Polynucleotide kinase is an enzyme that phosphorylates the 5′ ends of nucleic acids. The site considered here spans helices, loops and a little strand, mixing hydrophobic side chains, charged groups and exposed backbone.

Target sequence: MSGWIGVDLDGTLARYDRWRGPEHIGEPIKPMLERVKSWLMQGQEVRIFTARASIPEYIPHVERWLEKNGLAGLEITNVKDFRMIELWDDRCVQVMTNKGQPIRTKGLWRDNLRKLLVKL

Starting antibody Fv: VH: EVQLVESGGGLVQPGGSLRLSCAASGFFSLLFPMNWVRQAPGKGLEWVGEIKSKYQGGTTHYAESVKGRFTISRDDSKNSLYLQMNSLKTEDTAVYYCARLDTRWSGNRRIPTGFDPWGQGTTVTVSS VL: DIVMTQTPLSLSVTPGQPASISCKSSQSLLYNDGHYLLNWVLQKPGQSPQRLIYEASKRASGVPDRFSGSGSGTDFTLKISRVEAEDVGVYYCMQTLSPPTFGQGTKLEIK

In silico complex, binder last:
Amino acid sequence: MSGWIGVDLDGTLARYDRWRGPEHIGEPIKPMLERVKSWLMQGQEVRIFTARASIPEYIPHVERWLEKNGLAGLEITNVKDFRMIELWDDRCVQVMTNKGQPIRTKGLWRDNLRKLLVKL
Amino acid sequence: EVQLVESGGGLVQPGGSLRLSCAASGFFSLLFPMNWVRQAPGKGLEWVGEIKSKYQGGTTHYAESVKGRFTISRDDSKNSLYLQMNSLKTEDTAVYYCARLDTRWSGNRRIPTGFDPWGQGTTVTVSS
Amino acid sequence: DIVMTQTPLSLSVTPGQPASISCKSSQSLLYNDGHYLLNWVLQKPGQSPQRLIYEASKRASGVPDRFSGSGSGTDFTLKISRVEAEDVGVYYCMQTLSPPTFGQGTKLEIK
Repeated sequence: MSGWIGVDLDGTLARYDRWRGPEHIGEPIKPMLERVKSWLMQGQEVRIFTARASIPEYIPHVERWLEKNGLAGLEITNVKDFRMIELWDDRCVQVMTNKGQPIRTKGLWRDNLRKLLVKL
Repeated sequence: EVQLVESGGGLVQPGGSLRLSCAASGFFSLLFPMNWVRQAPGKGLEWVGEIKSKYQGGTTHYAESVKGRFTISRDDSKNSLYLQMNSLKTEDTAVYYCARLDTRWSGNRRIPTGFDPWGQGTTVTVSS
Repeated sequence: DIVMTQTPLSLSVTPGQPASISCKSSQSLLYNDGHYLLNWVLQKPGQSPQRLIYEASKRASGVPDRFSGSGSGTDFTLKISRVEAEDVGVYYCMQTLSPPTFGQGTKLEIK
């Protein structure tokens, strides 16, 4: 019954154009922020899945950013485990189960799917 | 700005019951252990009980002085915590605070960092 | 239950002078990550308690640097380097290693 959704930080939950040091995390991306908050209200476990978690000294900056945006207390990790049920990340390619084939939406994947998800 | 607001205090006779509420805002209370702490008139702080975070199983624990009489529950859809107090005694007279057990992450370990925030408290008076 | 014992229970201090409060626990407050789960809480007159120090020595956000905590094992100290009028209140030590318990409180007054 229990599984967690991983949400990437830079480029997915927070605006990102380039690395500006560990203290800098961009403005929240509102559609994604509201999606995470909705999941939490429904009882879904969410973890922030970020490369920043690989360096312990960076974690407090992520915690402060989460607190500022109403998400204090979420786990911050860079480790996938057997309870992860899905990952939301702007730098991933979904593959079809047991096929080794990417899900093909060429140019449409990000724009059209994003439009559909925003309207929902 | 994280905030906790208690309500439901009042005057009740010994043997009576009362239900306190605690509304959280600015954070999701299900992510934290939530606590009740009381303070009798002119006395120090006394822990009453806790409810663990949802992801720790949401289990409850109580001080021996209230075990069997008090029940802590939460309603995650309302971001709220409750204290049901039954079989009240005069020694239960106190200001009741709700408090979040704050935490930080150290790697994959969650480290308690004390109670913050505290609510403003609600007064319960048990008197004939 | 971990018993927390504070000394003194009352303190009267001239403004600008230092103050020191001791807290002893009935057993070590060392957590398995190497930190001590000892907290200091201030309750000003007519107000709710507020977090002051956590992990024995870390100041909570917004707490002036004249407040410092120290100690290890079972012996802990809160120091105020220069007491100010707004520091009046009751100071509690509190542990969160097991079910939380509080010291008796130390009332700080201005002479």

All structures and binding outcomes here come from computation rather than measurement. Numbering is sequential along the target, VH and VL. Each mutant is compared with its parent, the best design so far.

## Mutant 1: VH Phe28→Met

VH Phe28, in CDR-H1, rests against target Lys37, Leu40 and Met41. For Phe28→Met, predicted binding is lower, and the parent stays. The mutant cannot be placed reliably, so its contacts offer no explanation.

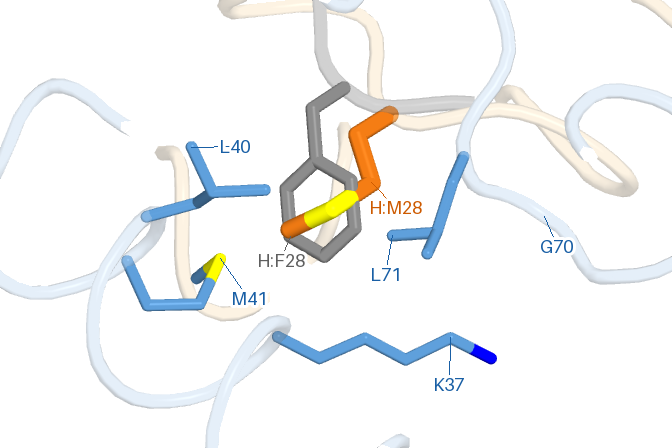
VH Phe28→Met, with the old side chain gray, the new one orange, and target residues including Lys37, Leu40 and Met41 blue. Each close-up shows one of several predicted models, with close polar atoms joined by dashes; a bond that most other predictions lack is treated as absent in the text.

## Mutant 2: VH Tyr55→Lys

In CDR-H2, VH Tyr55 touches target Glu45 and hydrogen-bonds to the backbone of target Gln44. When Tyr55→Lys is applied, binding is expected to strengthen, making this the new parent.

Lysine gives up the hydrogen bond but forms salt bridges with target Glu45 and Glu75. Their attraction probably outweighs repulsion from target Arg47 nearby.

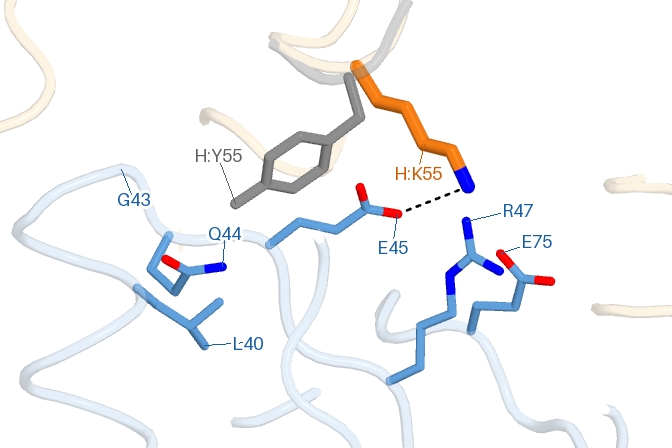
VH Tyr55→Lys with target Gln44, Glu45, Arg47 and Glu75.

## Mutant 3: VH Lys54→Arg and Thr103→Phe

VH Lys54, in CDR-H2, grazes target Gly43, while VH Thr103, in CDR-H3, makes no lasting contact. As far as predicted binding goes, Lys54→Arg with Thr103→Phe is beneficial, and both carry forward.

Arginine only brushes target Gln42 and Gly43. Phenylalanine settles against target Gly73, which also gains packing from VH Leu31 and a backbone hydrogen bond with VH Trp105. A closer fit around this glycine may explain the gain, although neither substitution can be credited alone.

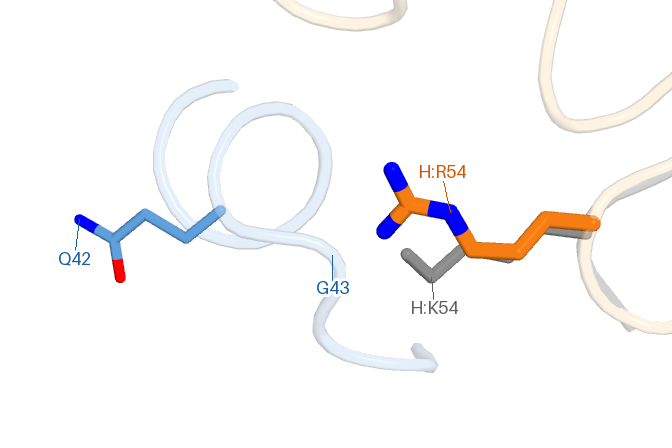
VH Lys54→Arg with target Gln42 and Gly43.

## Mutant 4: VH Trp105→Tyr

VH Trp105, in CDR-H3, lies against target Leu74 and Glu75 and hydrogen-bonds to the target backbone at Gly73 and Leu74. Its own backbone bonds to target Glu63. The predicted effect of Trp105→Tyr on binding is a large reduction, so the parent stands.

Tyrosine keeps the packing and the Glu63 bond but loses the bonds to the target backbone. Its hydroxyl presumably cannot stand in for the indole NH.

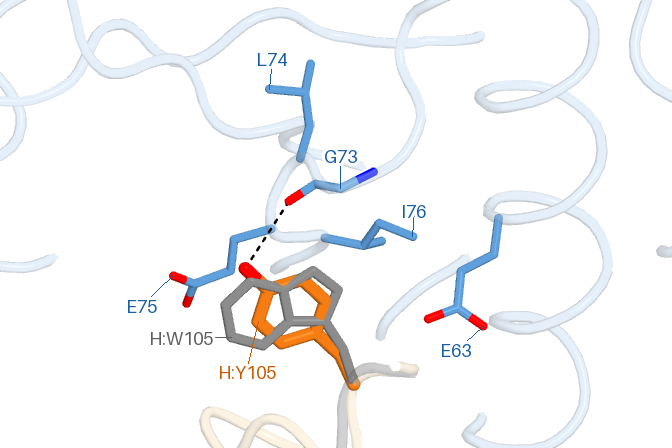
VH Trp105→Tyr with target Glu63, Gly73, Leu74 and Glu75.

## Mutant 5: VH Leu31→Asn and Phe103→Glu

VH Leu31, in CDR-H1, contacts target Gly73 and Leu74, and VH Phe103 shares that glycine. Together, Leu31→Asn and Phe103→Glu greatly destabilize the modelled complex, and neither is kept.

No dependable binding arrangement emerges. Polar groups may be costly to bury here, but the two effects cannot be separated.

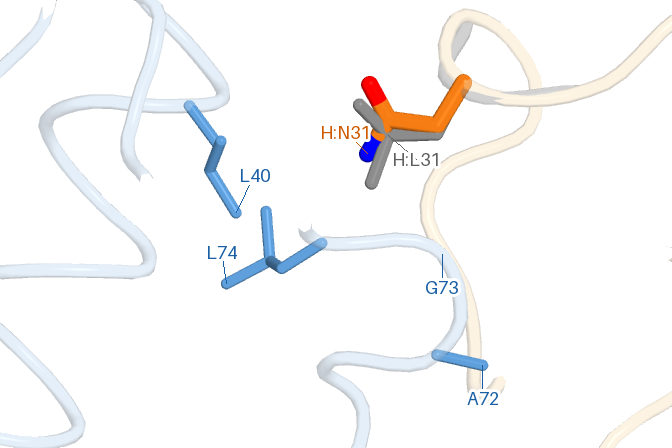
VH Leu31→Asn, overlaid on the parent's pose, with target Leu40, Gly73 and Leu74.

## Mutant 6: VH Leu31→Met

Here VH Leu31 alone changes, at its contact with target Gly73 and Leu74. For Leu31→Met, computed binding is lower, so leucine stays.

Methionine touches the same residues, while VH Asp102 now sits near the like-charged target Glu67. That repulsion, or the cost of ordering a more flexible side chain, could be responsible.

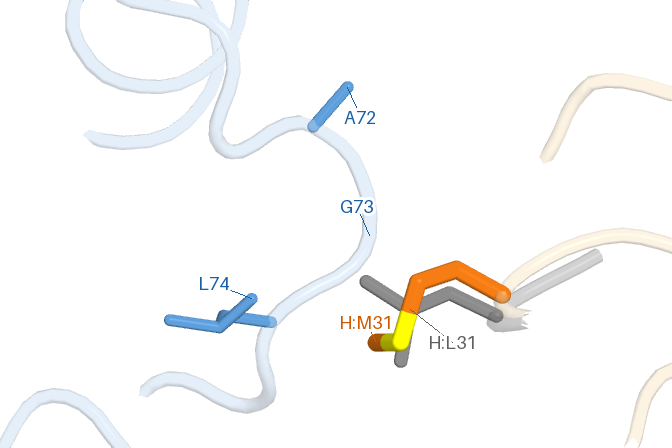
VH Leu31→Met with target Ala72, Gly73 and Leu74.

## Mutant 7: VH Leu31→Phe

An aromatic ring replaces VH Leu31 beside target Gly73 and Leu74. With Leu31→Phe, binding is expected to weaken sharply, and the parent remains.

The ring additionally reaches target Leu40, but VH Lys55 loses its packing against target Glu45, and VH Trp105 its bond to target Gly73. The extra bulk seems to disturb the surrounding fit.

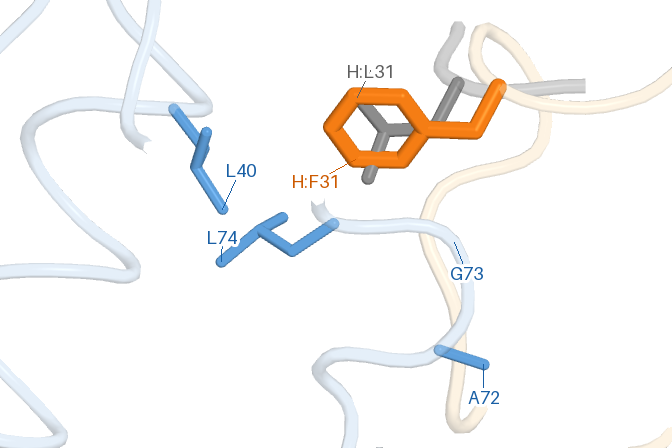
VH Leu31→Phe with target Leu40, Gly73 and Leu74.

## Mutant 8: VH Leu31→Arg

Leu31→Arg puts a positive charge where VH Leu31 meets target Gly73 and Leu74. For predicted binding, it is highly detrimental and is dropped.

The mutant's placement is too uncertain to read contacts from. Taken together, the substitutions here suggest a preference for a compact, branched hydrophobic residue.

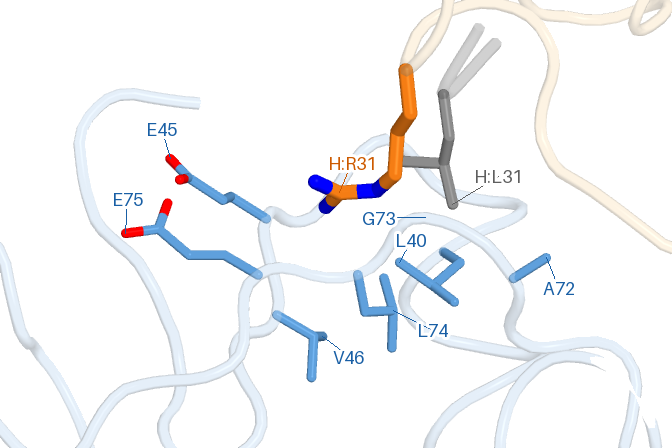
VH Leu31→Arg with target Leu40, Glu45, Gly73 and Leu74.

## Mutant 9: VH Phe32→Tyr

VH Phe32, in CDR-H1, covers target Ala72 and Gly73. Judged against the parent, the effect of Phe32→Tyr is a large reduction in predicted binding, so phenylalanine stays.

Tyrosine keeps that packing and hydrogen-bonds to the backbone of both residues. However, VH Trp105 loses its bond to target Gly73, and framework residue VH Val2 leaves target Glu67. Accommodating the hydroxyl may cost more than its bonds repay.

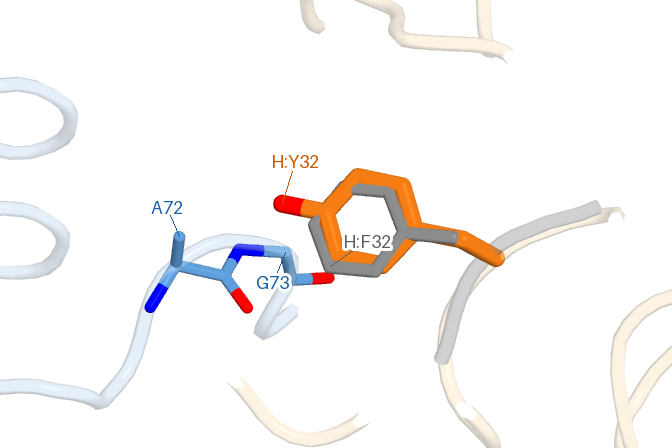
VH Phe32→Tyr with target Ala72 and Gly73.

## Mutant 10: VH Phe28→Met

Phe28→Met returns in the current parent, where VH Phe28 still meets target Lys37, Leu40 and Met41. The substitution destabilizes the modelled complex and is set aside.

Methionine retains those partners, while VH Leu31 trades target Gly73 for Leu40 and VH Arg54 bonds to the backbone of target Met41. These contacts do not clearly explain the loss, though a rigid ring may cover the helix better.

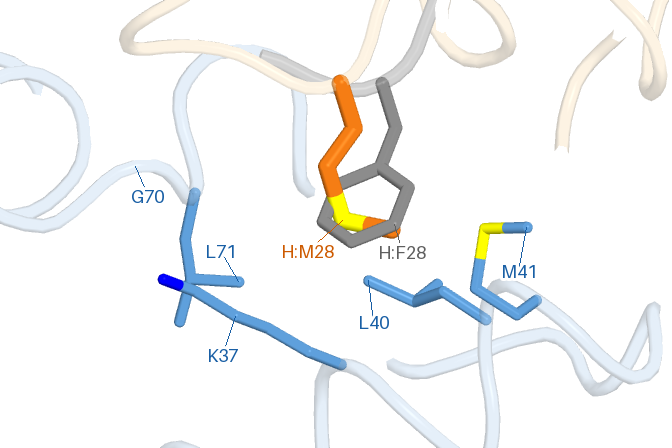
VH Phe28→Met with target Lys37, Leu40 and Met41.

## Mutant 11: VH Phe28→Val and Trp105→His

VH Phe28 sits on the target helix around Leu40, and VH Trp105 on the target loop around Leu74. For Phe28→Val with Trp105→His, predicted binding is far lower, and the parent is retained.

The complex has no trustworthy geometry. Shrinking both aromatics plausibly removes too much packing surface, though each one's share is unknown.

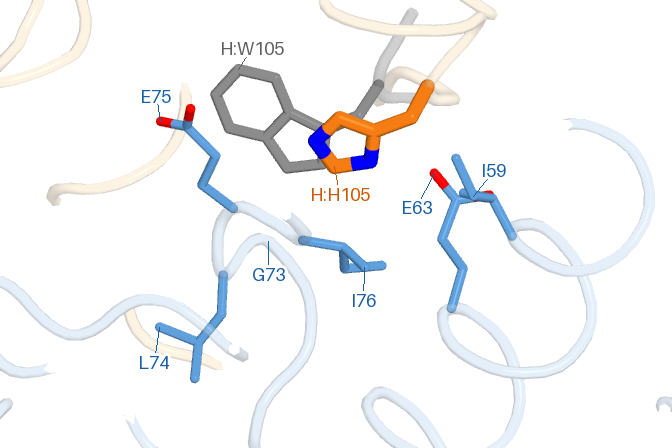
VH Trp105→His with target Glu63, Gly73, Leu74 and Glu75.

## Mutant 12: VH Trp105→Phe

VH Trp105 combines packing with hydrogen bonds to the backbone of target Gly73 and Leu74. When Trp105→Phe is applied, binding is expected to weaken greatly, so tryptophan stays.

Phenylalanine still lies against target Leu74 and Glu75 but lacks those bonds, and VH Leu31 loses touch with that leucine. As with tyrosine, an aromatic ring alone appears insufficient.

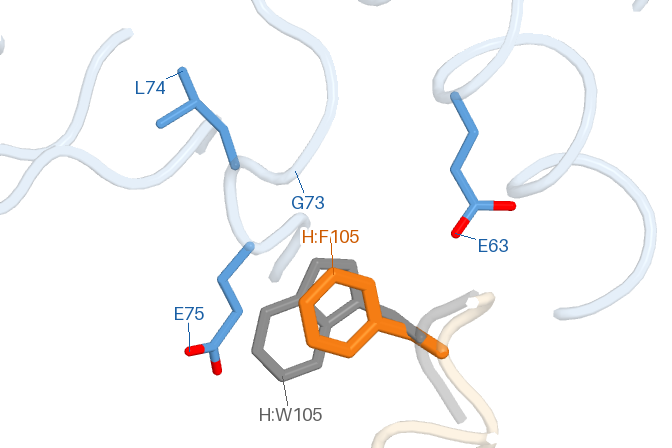
VH Trp105→Phe with target Glu63, Gly73, Leu74 and Glu75.

## Mutant 13: VH Phe32→Leu and Arg104→Gly

VH Phe32 contacts target Ala72 and Gly73, while VH Arg104, in CDR-H3, skims target Glu63. As far as computed binding goes, Phe32→Leu with Arg104→Gly is strongly detrimental, and both are discarded.

Leucine keeps the ring's partners, and glycine makes no consistent contact. VH Val2 and Lys55 lose packing, and VH Asp102 approaches target Glu67. A looser CDR-H3, the lost charge or the missing ring could each contribute.

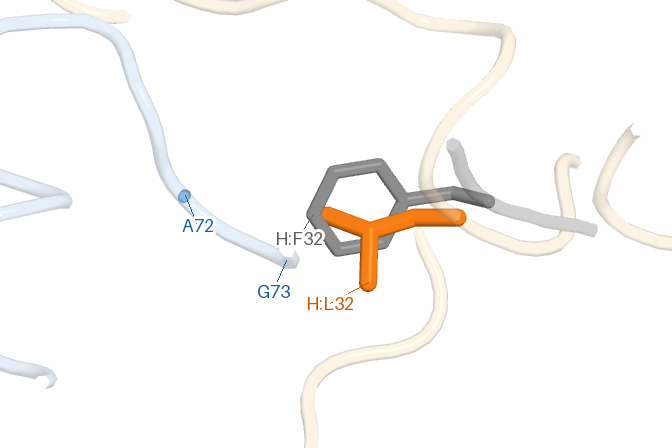
VH Phe32→Leu with target Ala72 and Gly73.

## Mutant 14: VH Leu30→Phe

VH Leu30, in CDR-H1, only just reaches target Leu40. The effect of Leu30→Phe on predicted binding is an improvement, and it is kept.

The ring presses against target Leu40 and Met41, and VH Arg54 gains a hydrogen bond to that leucine's backbone, although VH Leu31 leaves target Gly73. The larger side chain likely fills unused space beside the helix.

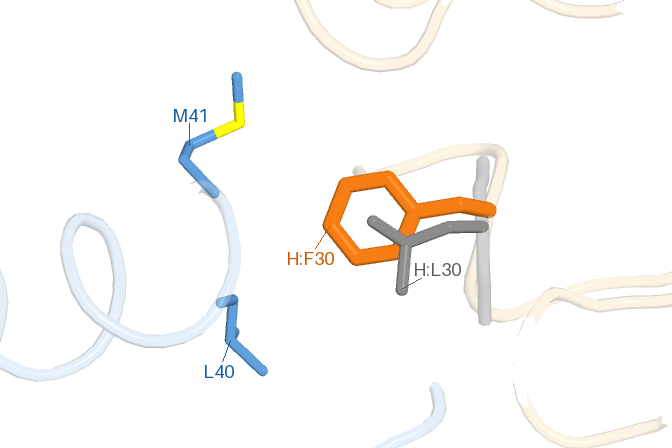
VH Leu30→Phe with target Leu40 and Met41.

## What this target wants

Mutant 14 is the best design overall, with far better predicted binding than the start. It carries VH Leu30→Phe, Lys54→Arg, Tyr55→Lys and Thr103→Phe, with VL unchanged.

Final sequence: VH: EVQLVESGGGLVQPGGSLRLSCAASGFFSFLFPMNWVRQAPGKGLEWVGEIKSRKQGGTTHYAESVKGRFTISRDDSKNSLYLQMNSLKTEDTAVYYCARLDFRWSGNRRIPTGFDPWGQGTTVTVSS VL: DIVMTQTPLSLSVTPGQPASISCKSSQSLLYNDGHYLLNWVLQKPGQSPQRLIYEASKRASGVPDRFSGSGSGTDFTLKISRVEAEDVGVYYCMQTLSPPTFGQGTKLEIK

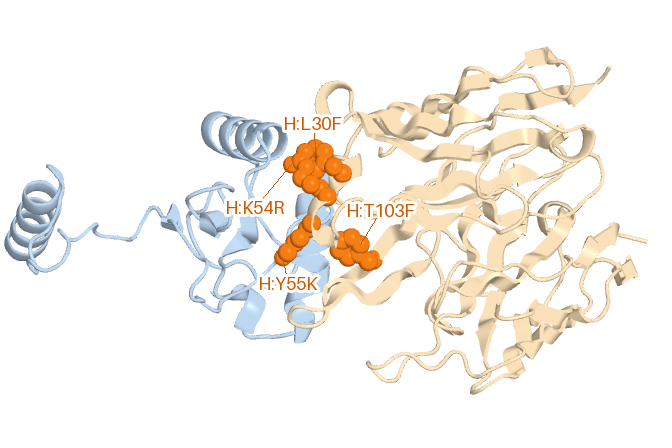
The final complex, with the target pale blue, the binder pale orange and side chains that differ from the start as orange spheres.

The predictions favor an interface carried by VH, with phenylalanines at 28 and 30 against the target's Leu40 and Met41. Along the target loop from Ala72 to Glu75, they favor VH Leu31, Phe32 and Trp105, whose indole offers both surface and hydrogen bonding. Positive residues suit the acidic spots: VH Lys55 pairs with target Glu45 and Glu75, and the unvaried VH Arg100 with target Glu67. VH Arg54 and Phe103 are supported only as a pair.

The predictions argue against smaller rings at VH 105, methionine at VH 28, a hydroxyl at VH 32, and added bulk, flexibility or charge at VH 31.